Client: A phenylalanine in a loop of my target, an archaeal TATA-box-binding protein, meets the second helix of my minibinder.

The target sequence is MDIPLEKMAMSLVNTEYNPEQFPGLVLRLKHIGITALVFSSGKLVCTGAKSAEMVKVGVKEILKELKKIGLTTKKEPEITIQNMVASGNIHMKLNLNKLAFKLPNAEYAPETFPGLVYKVPDSHITFLLFGTGRIVCTGAKNEKEVEEAVKDLKKKIQEVIK

The starting binder is QSIFHKANILIGATLAITFHDHFNGEEDSITVIYGPFSKEEIAQLIEYAIILLEKLIEKVPDDPEEVEFLEQLKQFLKKQLKELENQ

Folding the sequences together gives this model.
């Protein structure tokens, strides 16, 4: 699918399209706090949702607007979730070396990547933990997986720092 | 597991962190990447994220820990972009 980003930029408010700097279009859905990066191929990055349900709302609104201006005919766009990333903060500094020692399936090589990479056993979910207390859950396919994985992770972190 | 597979996970997460921080600030949020993105599209996302990281570093008031964190993400992405160009 080839989305005419210039037509989008002229038809919608709250867009930024400067292809000399970035070939995608930035679309702000201000009423739900979501920002979308839209590529002419139809691929999307959606950020800013306060819940996984709001991500779905934002995507539906974007697809609906694309349909109105003739960018999809009668066929659903062929896009799939490649990655769902939930960002959070536990508001305490973390000793990543200690966590890497205590957590199975954890890697921490700060020369290569500043976060501790924890692969959840028997799961496609990976957590990134940073010394500042930032945590990132990636690889989840839906919001229920994110919620359950974060809950379990917090328990494991509390056990390590006891 | 292959280095390429692990690198894709880290690239995706770093892009999400960058876009989250630039567009949303400190509030918790969810980023979803709807692909599959081509190699060229991944490179374009990385290039854009590097620009956004430079802007974030300029906006951070005297907070050397945050500056160092953002610089580490930027250097990681620069390395990944160079590796993509060499494929």
């Amino acid at each position: 699918m080839d989305i005419p980003l210039e037509k989008m930029a002229m038809s919608l408010v709250n867009t930024e399209y400067n292809p000399e700097q970035f070939p995608g279009l930035v679309l702000r859905l201000k009423h739900i706090g979501i920002t979308a990066l839209v590529f002419s191929s139809g691929k999307l990055v959606c950020t800013g949702a306060k819940s996984a349900e709001m991500v779905k709302v934002g995507v539906k609104e974007i697809l609906k607007e694309l349909k109105k201006i003739g960018l999809t005919t009668k066929k659903e766009p062929e896009i799939t979730i490649q990655n769902m990333v939930a960002s959070g903060n536990i508001h305490m500094k973390l000793n990543l070396n200690k966590l890497a020692f205590k957590l199975p399936n954890a890697e921490y090589a700060p020369e290569t990547f500043p976060g501790l990479v924890y692969k959840v056993p028997d799961s496609h979910i990976t957590f990134l933990l940073f010394g500042t207390g930032r945590i990132v859950c990636t690889g989840a396919k839906n919001e229920k997986e994110v919620e359950e994985a974060v809950k379990d992770l917090k328990k494991k972190i509390q056990e390590v720092i006891k | 597991q292959s280095i390429f597979h692990k690198a894709n996970i880290l690239i995706g997460a770093t892009l999400a962190i960058t876009f989250h921080d630039h567009f949303n600030g400190e509030e918790d949020s969810i980023t979803v990447i709807y692909g599959p993105f081509s190699k060229e599209e991944i490179a374009q996302l990385i290039e854009y994220a590097i620009i956004l990281l430079e802007k974030l570093i300029e906006k951070v008031p005297d907070d050397p820990e945050e500056v160092e964190f953002l610089e580490q993400l930027k250097q990681f992405l620069k390395k990944q972009l160079k590796e993509l160009e060499n494929q």

Consultant: That is the target's F22. The binder lays three helices against the target and pairs a strand with its sheet. All structures and outcomes here are model predictions, not experimental results. Each variant is compared with the parent, the best design so far.

Client: What is the expected affinity change for F23->L + G35->S?

Consultant: A large predicted decrease. In the binder's first helix, F23 touches target V26, R28, T35, L37 and T47; leucine packs only against T35, though its backbone bonds to R28. Serine in the loop after the strand loses glycine's backbone hydrogen bond to target T80. Either substitution could be responsible.

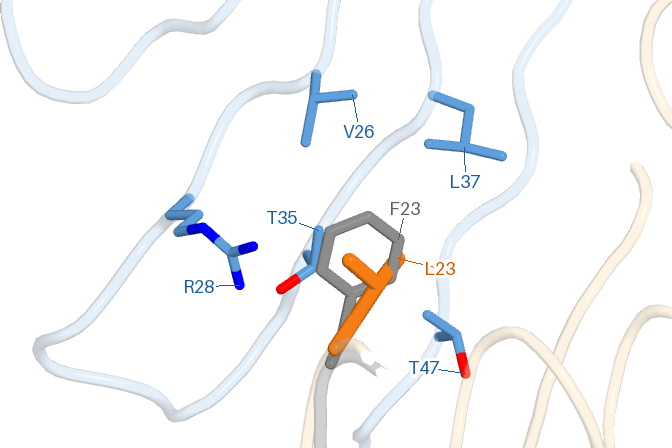
F23->L near target V26, R28, T35, L37 and T47, with the old side chain gray, the new one orange and target residues blue. Here and below, any dashes link polar atoms that lie close in one sampled model; the text follows the consensus of the predictions, so the two can differ.

Client: With I30->M, does the binder become less sticky?

Consultant: Yes, it is predicted to be less sticky. This strand position keeps its backbone bonds and trades target A86 for A52, M84 and E143, while binder F19 and F23 lose some packing. Flexible methionine may support the strand less well than branched isoleucine.

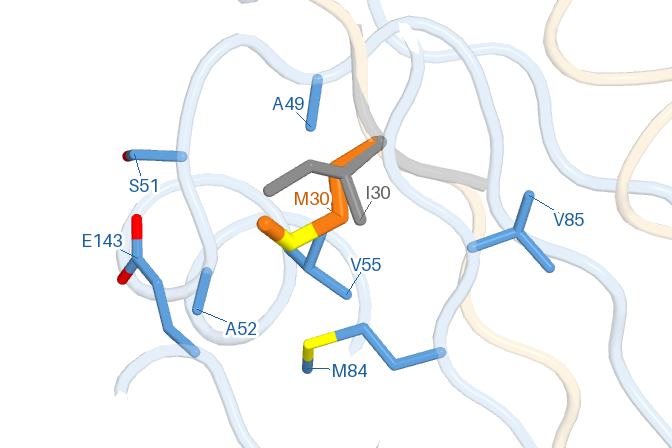
I30->M near target A52, V55, M84 and E143.

Client: How would T31->F + Y48->V change engagement with the target?

Consultant: They greatly weaken predicted engagement, leaving no reliable bound arrangement. In the parent's strand, T31 hydrogen-bonds to target T47, and in the second helix Y48 covers target F22 and L37. A ring may crowd the first spot and valine underfill the second, but their effects cannot be separated.

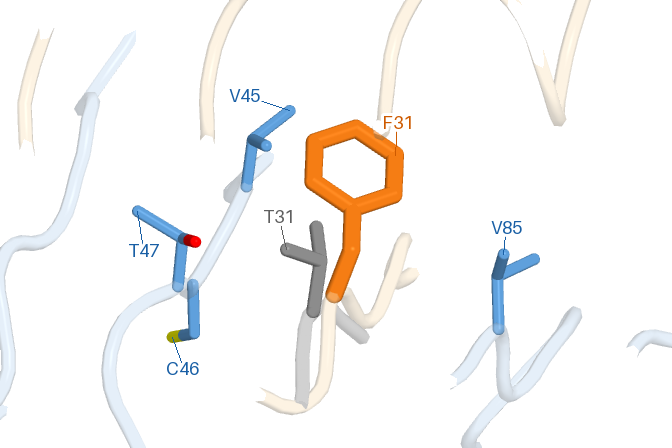
T31->F near target V45, C46, T47 and V85.

Client: Does the N24->L variant still hold on as well?

Consultant: No, its predicted hold is weaker. Asparagine in the first helix hydrogen-bonds to target T47, which leucine's side chain cannot do. The binder shifts, leucine merely grazes target R134, and the helix loses packing on L128 and F130. That polar link may keep it positioned.

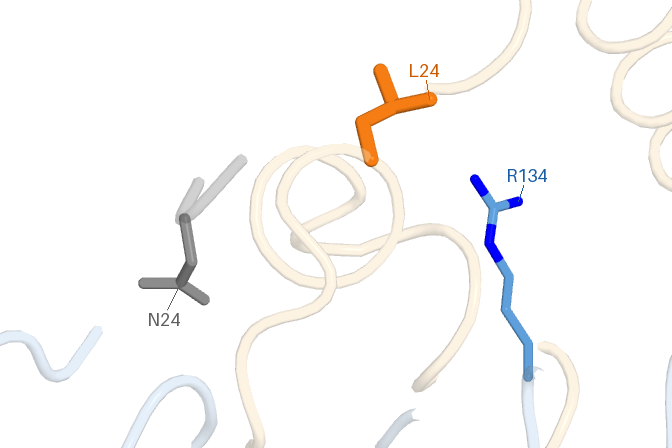
N24->L near target R134, with the old binder laid onto the new pose.

Client: What is the expected outcome of D28->N + V32->W relative to the parent?

Consultant: Likely comparable binding. In the strand, asparagine adds hydrogen bonds with target K50 and N89, and tryptophan adds A52 to valine's contacts. The following loop loses bonds to target T80 and Q82, perhaps offsetting those gains. The parent stays.

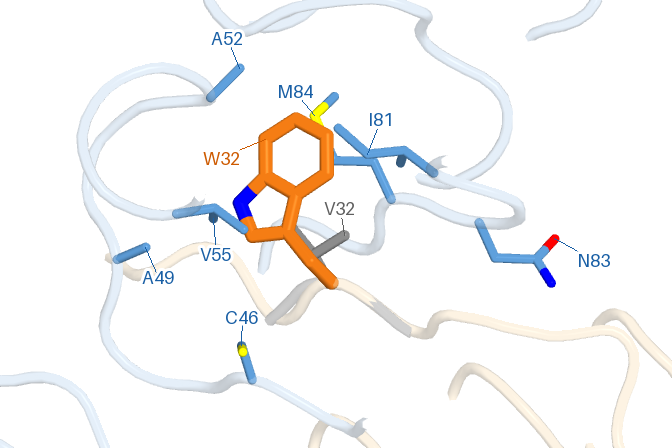
V32->W near target A52, V55, I81 and M84.

Client: What affinity change is expected for Q44->S + Q72->E?

Consultant: A predicted increase, so this becomes the parent. Position 44 in the second helix still touches target P23, and position 72 in the third still touches P114. Some polar links disappear elsewhere, including binder E41's salt bridge to target K43. The contacts do not explain the gain.

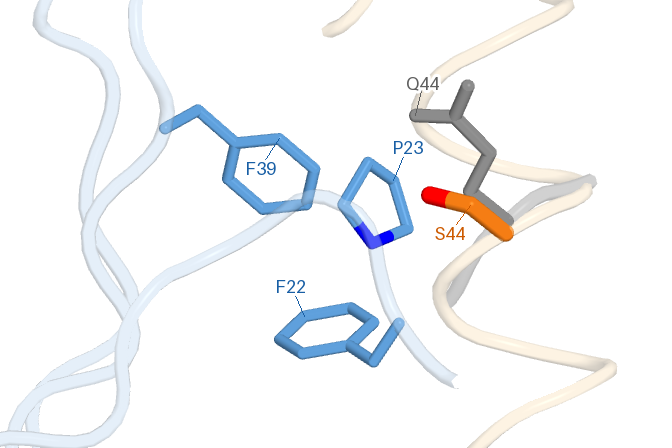
Q44->S near target F22, P23 and F39.

Client: Does I17->L + V32->Y make the binder less sticky?

Consultant: No, it is predicted to be stickier, and both substitutions carry forward. Leucine in the first helix keeps target F130 and V136 and adds R134. Tyrosine keeps valine's contacts with V55, I81 and M84 and reaches A49 and A52. Fuller packing plausibly helps, though neither substitution can take sole credit.

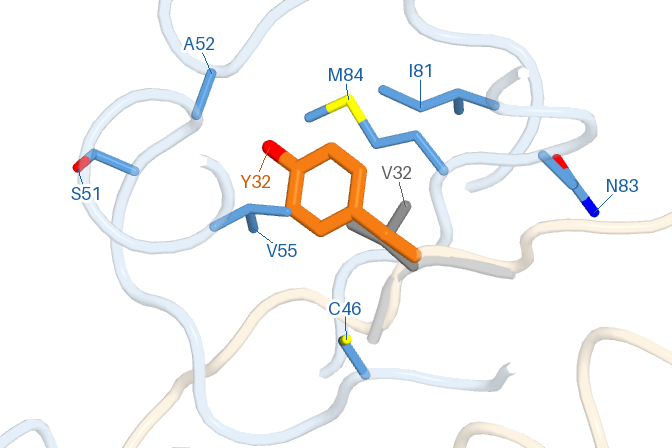
V32->Y near target A52, V55, I81 and M84.

Client: How would F37->Y change engagement?

Consultant: It sharply weakens predicted engagement. The binder's loop phenylalanine rests against target F39, K43 and V45. Tyrosine gains a hydrogen bond to the backbone of L44 but loses V45. Accommodating the hydroxyl probably displaces the ring from its greasy seat.

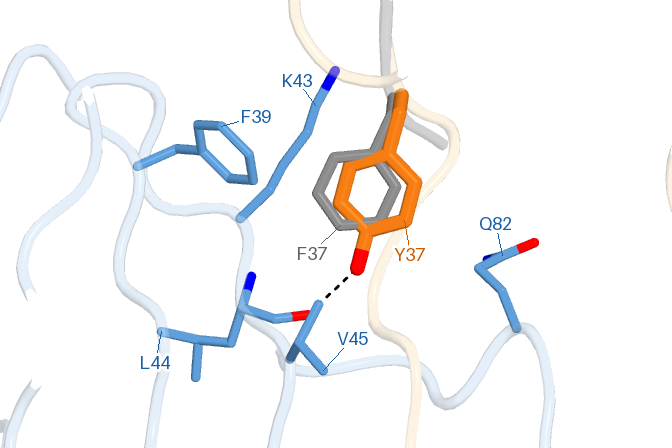
F37->Y near target F39, K43, L44 and V45.

Client: Does E66->P hold onto the target as well as before?

Consultant: No, it is expected to hold less well. Glutamate in the third helix forms a salt bridge with target R134, whereas proline makes no lasting contact. Proline also lacks a backbone NH, so it may disturb the helix as well.

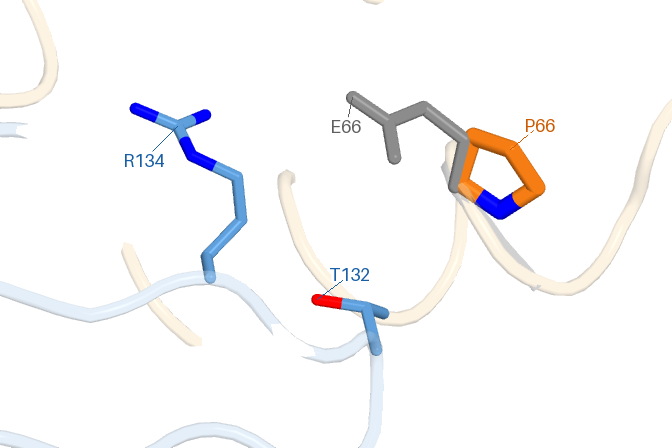
E66->P near target T132 and R134.

Client: What binding outcome should I expect from F19->E?

Consultant: Likely severely impaired, with no dependable prediction of how the two meet. F19 in the first helix covers target L37 and V45. Burying a charge against those hydrocarbon side chains would probably be costly.

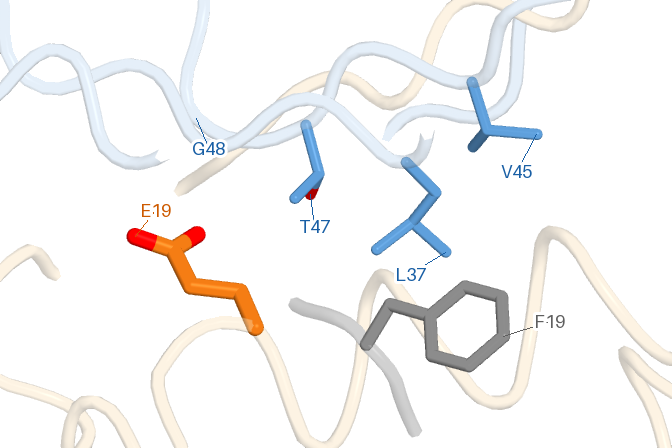
F19->E near target L37, V45 and T47.

Client: What is the expected affinity change for F4->I + I51->L?

Consultant: None to speak of is predicted, so the parent stays. Position 4, near the binder's N-terminus, has no consistent target contact either way. In the second helix, leucine touches target Q21 just as isoleucine does.

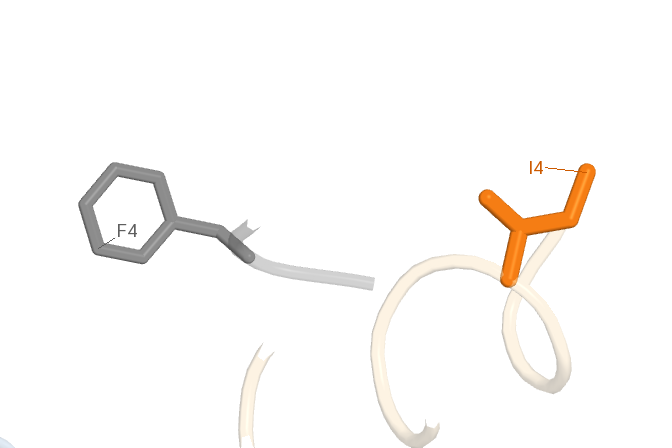
F4->I, with the old binder laid onto the new pose and no target residue close enough to draw.

Client: Is the I33->F variant less sticky?

Consultant: No, the model makes it stickier, and it becomes the parent. The strand keeps its backbone bonds to target Q82 and N83, while the ring extends packing from N83 to V45 and V85. It seems to fill spare room over the sheet. Binder F19 and F37 also gain contacts.

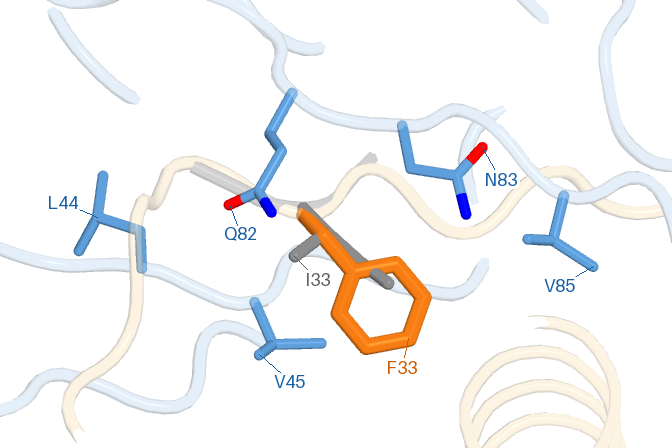
I33->F near target V45, Q82, N83 and V85.

Client: How would D21->Q + Y34->L affect engagement?

Consultant: Predicted engagement is essentially unchanged, and the parent stays. In the first helix, glutamine replaces a salt bridge to target R134 with a hydrogen bond. Leucine in the strand gives up target C46, I79 and T80 but keeps L44, V55 and I81, which may be enough.

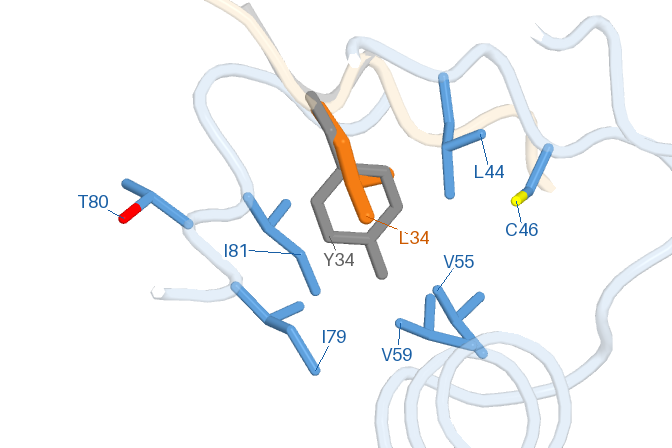
Y34->L near target L44, C46, V55, I79, T80 and I81.

Client: Does I9->E + F23->L hold on as well?

Consultant: No, the computed hold is weaker. Isoleucine in the first helix only brushes target T138, whereas glutamate gains a salt bridge to K119 and a hydrogen bond to T126. Leucine, however, loses target V26, R28 and L37, which may outweigh those links.

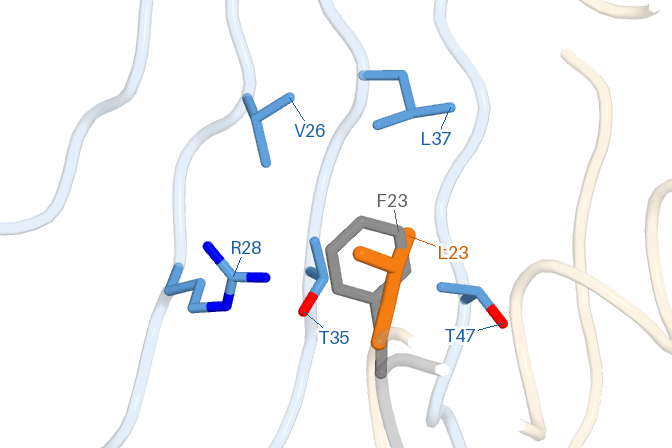
F23->L near target V26, R28, T35, L37 and T47.

Client: How is F23->L + S29->A expected to compare with the parent?

Consultant: Binding is likely impaired. Alanine preserves the strand's contact with target G48 and backbone bond to S87. Leucine again misses target V26 and L37, and binder N24 loses its hydrogen bond to T47. That points toward position 23 without isolating it.

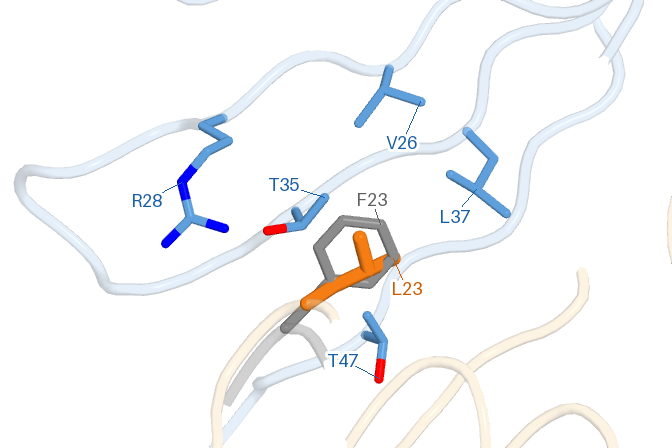
F23->L beside target V26, R28, T35, L37 and T47.

Client: What affinity change is expected for L10->I + Y34->L?

Consultant: No appreciable change is predicted, so neither is kept. Isoleucine in the first helix stays on target F113 and trades L128 for V117, one hydrophobic partner for another. Leucine at 34 retains the strand's backbone bond and much of tyrosine's packing.

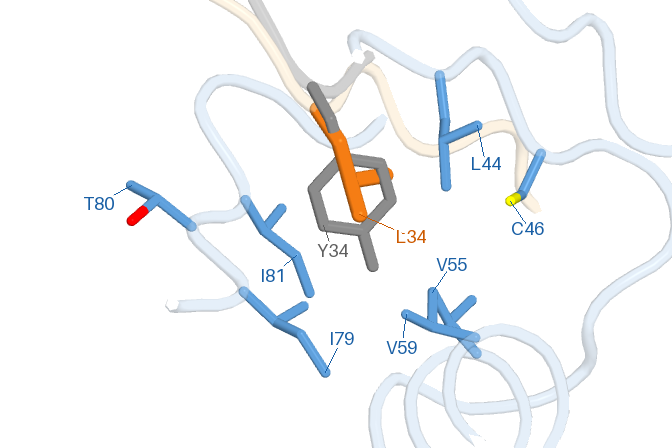
Y34->L near target L44, V55, I79 and I81.

Client: Does F23->L alone make the binder less sticky?

Consultant: Yes, less sticky in the prediction. Leucine keeps target T35 and T47 but loses V26, R28 and L37. This isolates the substitution and suggests that the patch needs the broad ring. The steeper drop alongside G35->S may implicate serine too, although that parent differs.

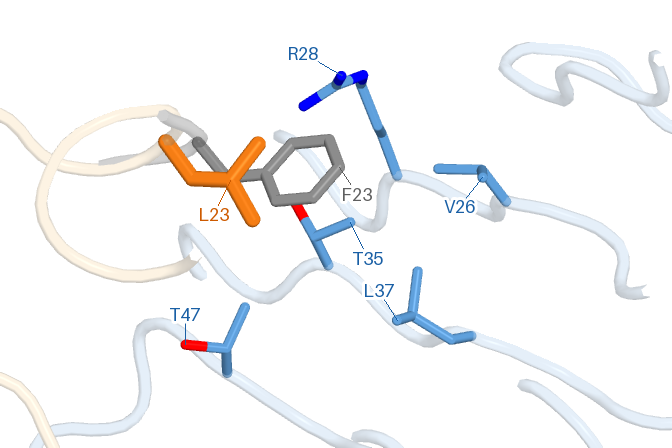
F23->L among target V26, R28, T35, L37 and T47.

Client: How would D28->E + Y34->L change engagement?

Consultant: They leave predicted engagement about the same, and the parent stays. Glutamate keeps the strand's backbone bond to target K50 but loses G88. Leucine again covers target L44, V55 and I81, so tyrosine's extra reach appears dispensable.

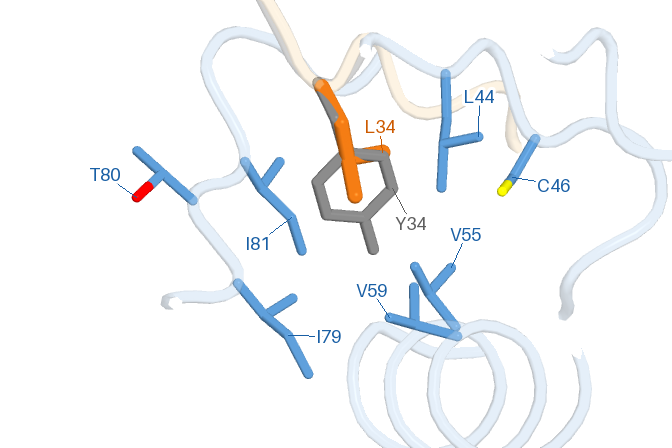
Y34->L beside target L44, V55 and I81.

Client: Which design is best overall?

Consultant: The one carrying I17->L + V32->Y + I33->F + Q44->S + Q72->E. It is predicted to bind far better than the start, with a confidently modelled interface.

Its sequence is QSIFHKANILIGATLALTFHDHFNGEEDSITYFYGPFSKEEIASLIEYAIILLEKLIEKVPDDPEEVEFLEELKQFLKKQLKELENQ

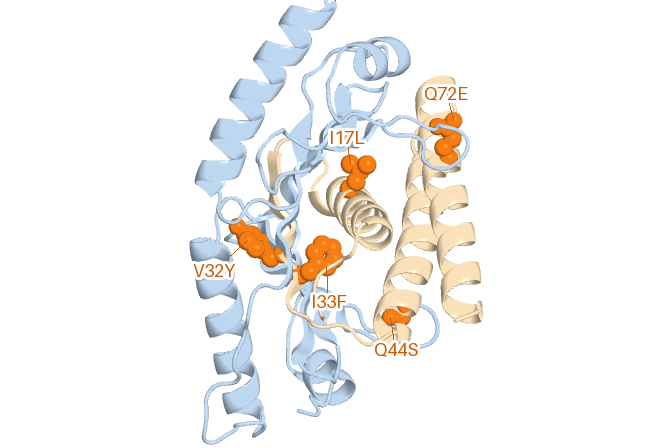
The final complex, with the target pale blue, the binder pale orange and side chains that differ from the start as orange spheres.

Client: What does this target want from a binder?

Consultant: The predictions favor a strand paired with the target's sheet, surrounded by well-fitted hydrophobic side chains. Binder positions 19, 23, 33 and 37 favor phenylalanine over the alternatives tried, together covering target V26, L37, F39, V45 and V85. Position 30 prefers isoleucine to methionine. Position 32 accommodates a large ring near target V55 and M84, with Y32 favored in combination with L17. S44 and E72 are likewise favored as a pair, for unclear reasons.

Polar links appear useful from binder N24 to target T47 and from binder E66 to target R134. T31 and Y48 are worth keeping, though they are only tested together. Binder positions 4, 10, 21, 28, 34 and 51 seem tolerant of the conservative or hydrophobic swaps tried.

The predictions argue against a charge at binder position 19, leucine at 23 or 24, a hydroxyl on the ring at 37, and proline at 66.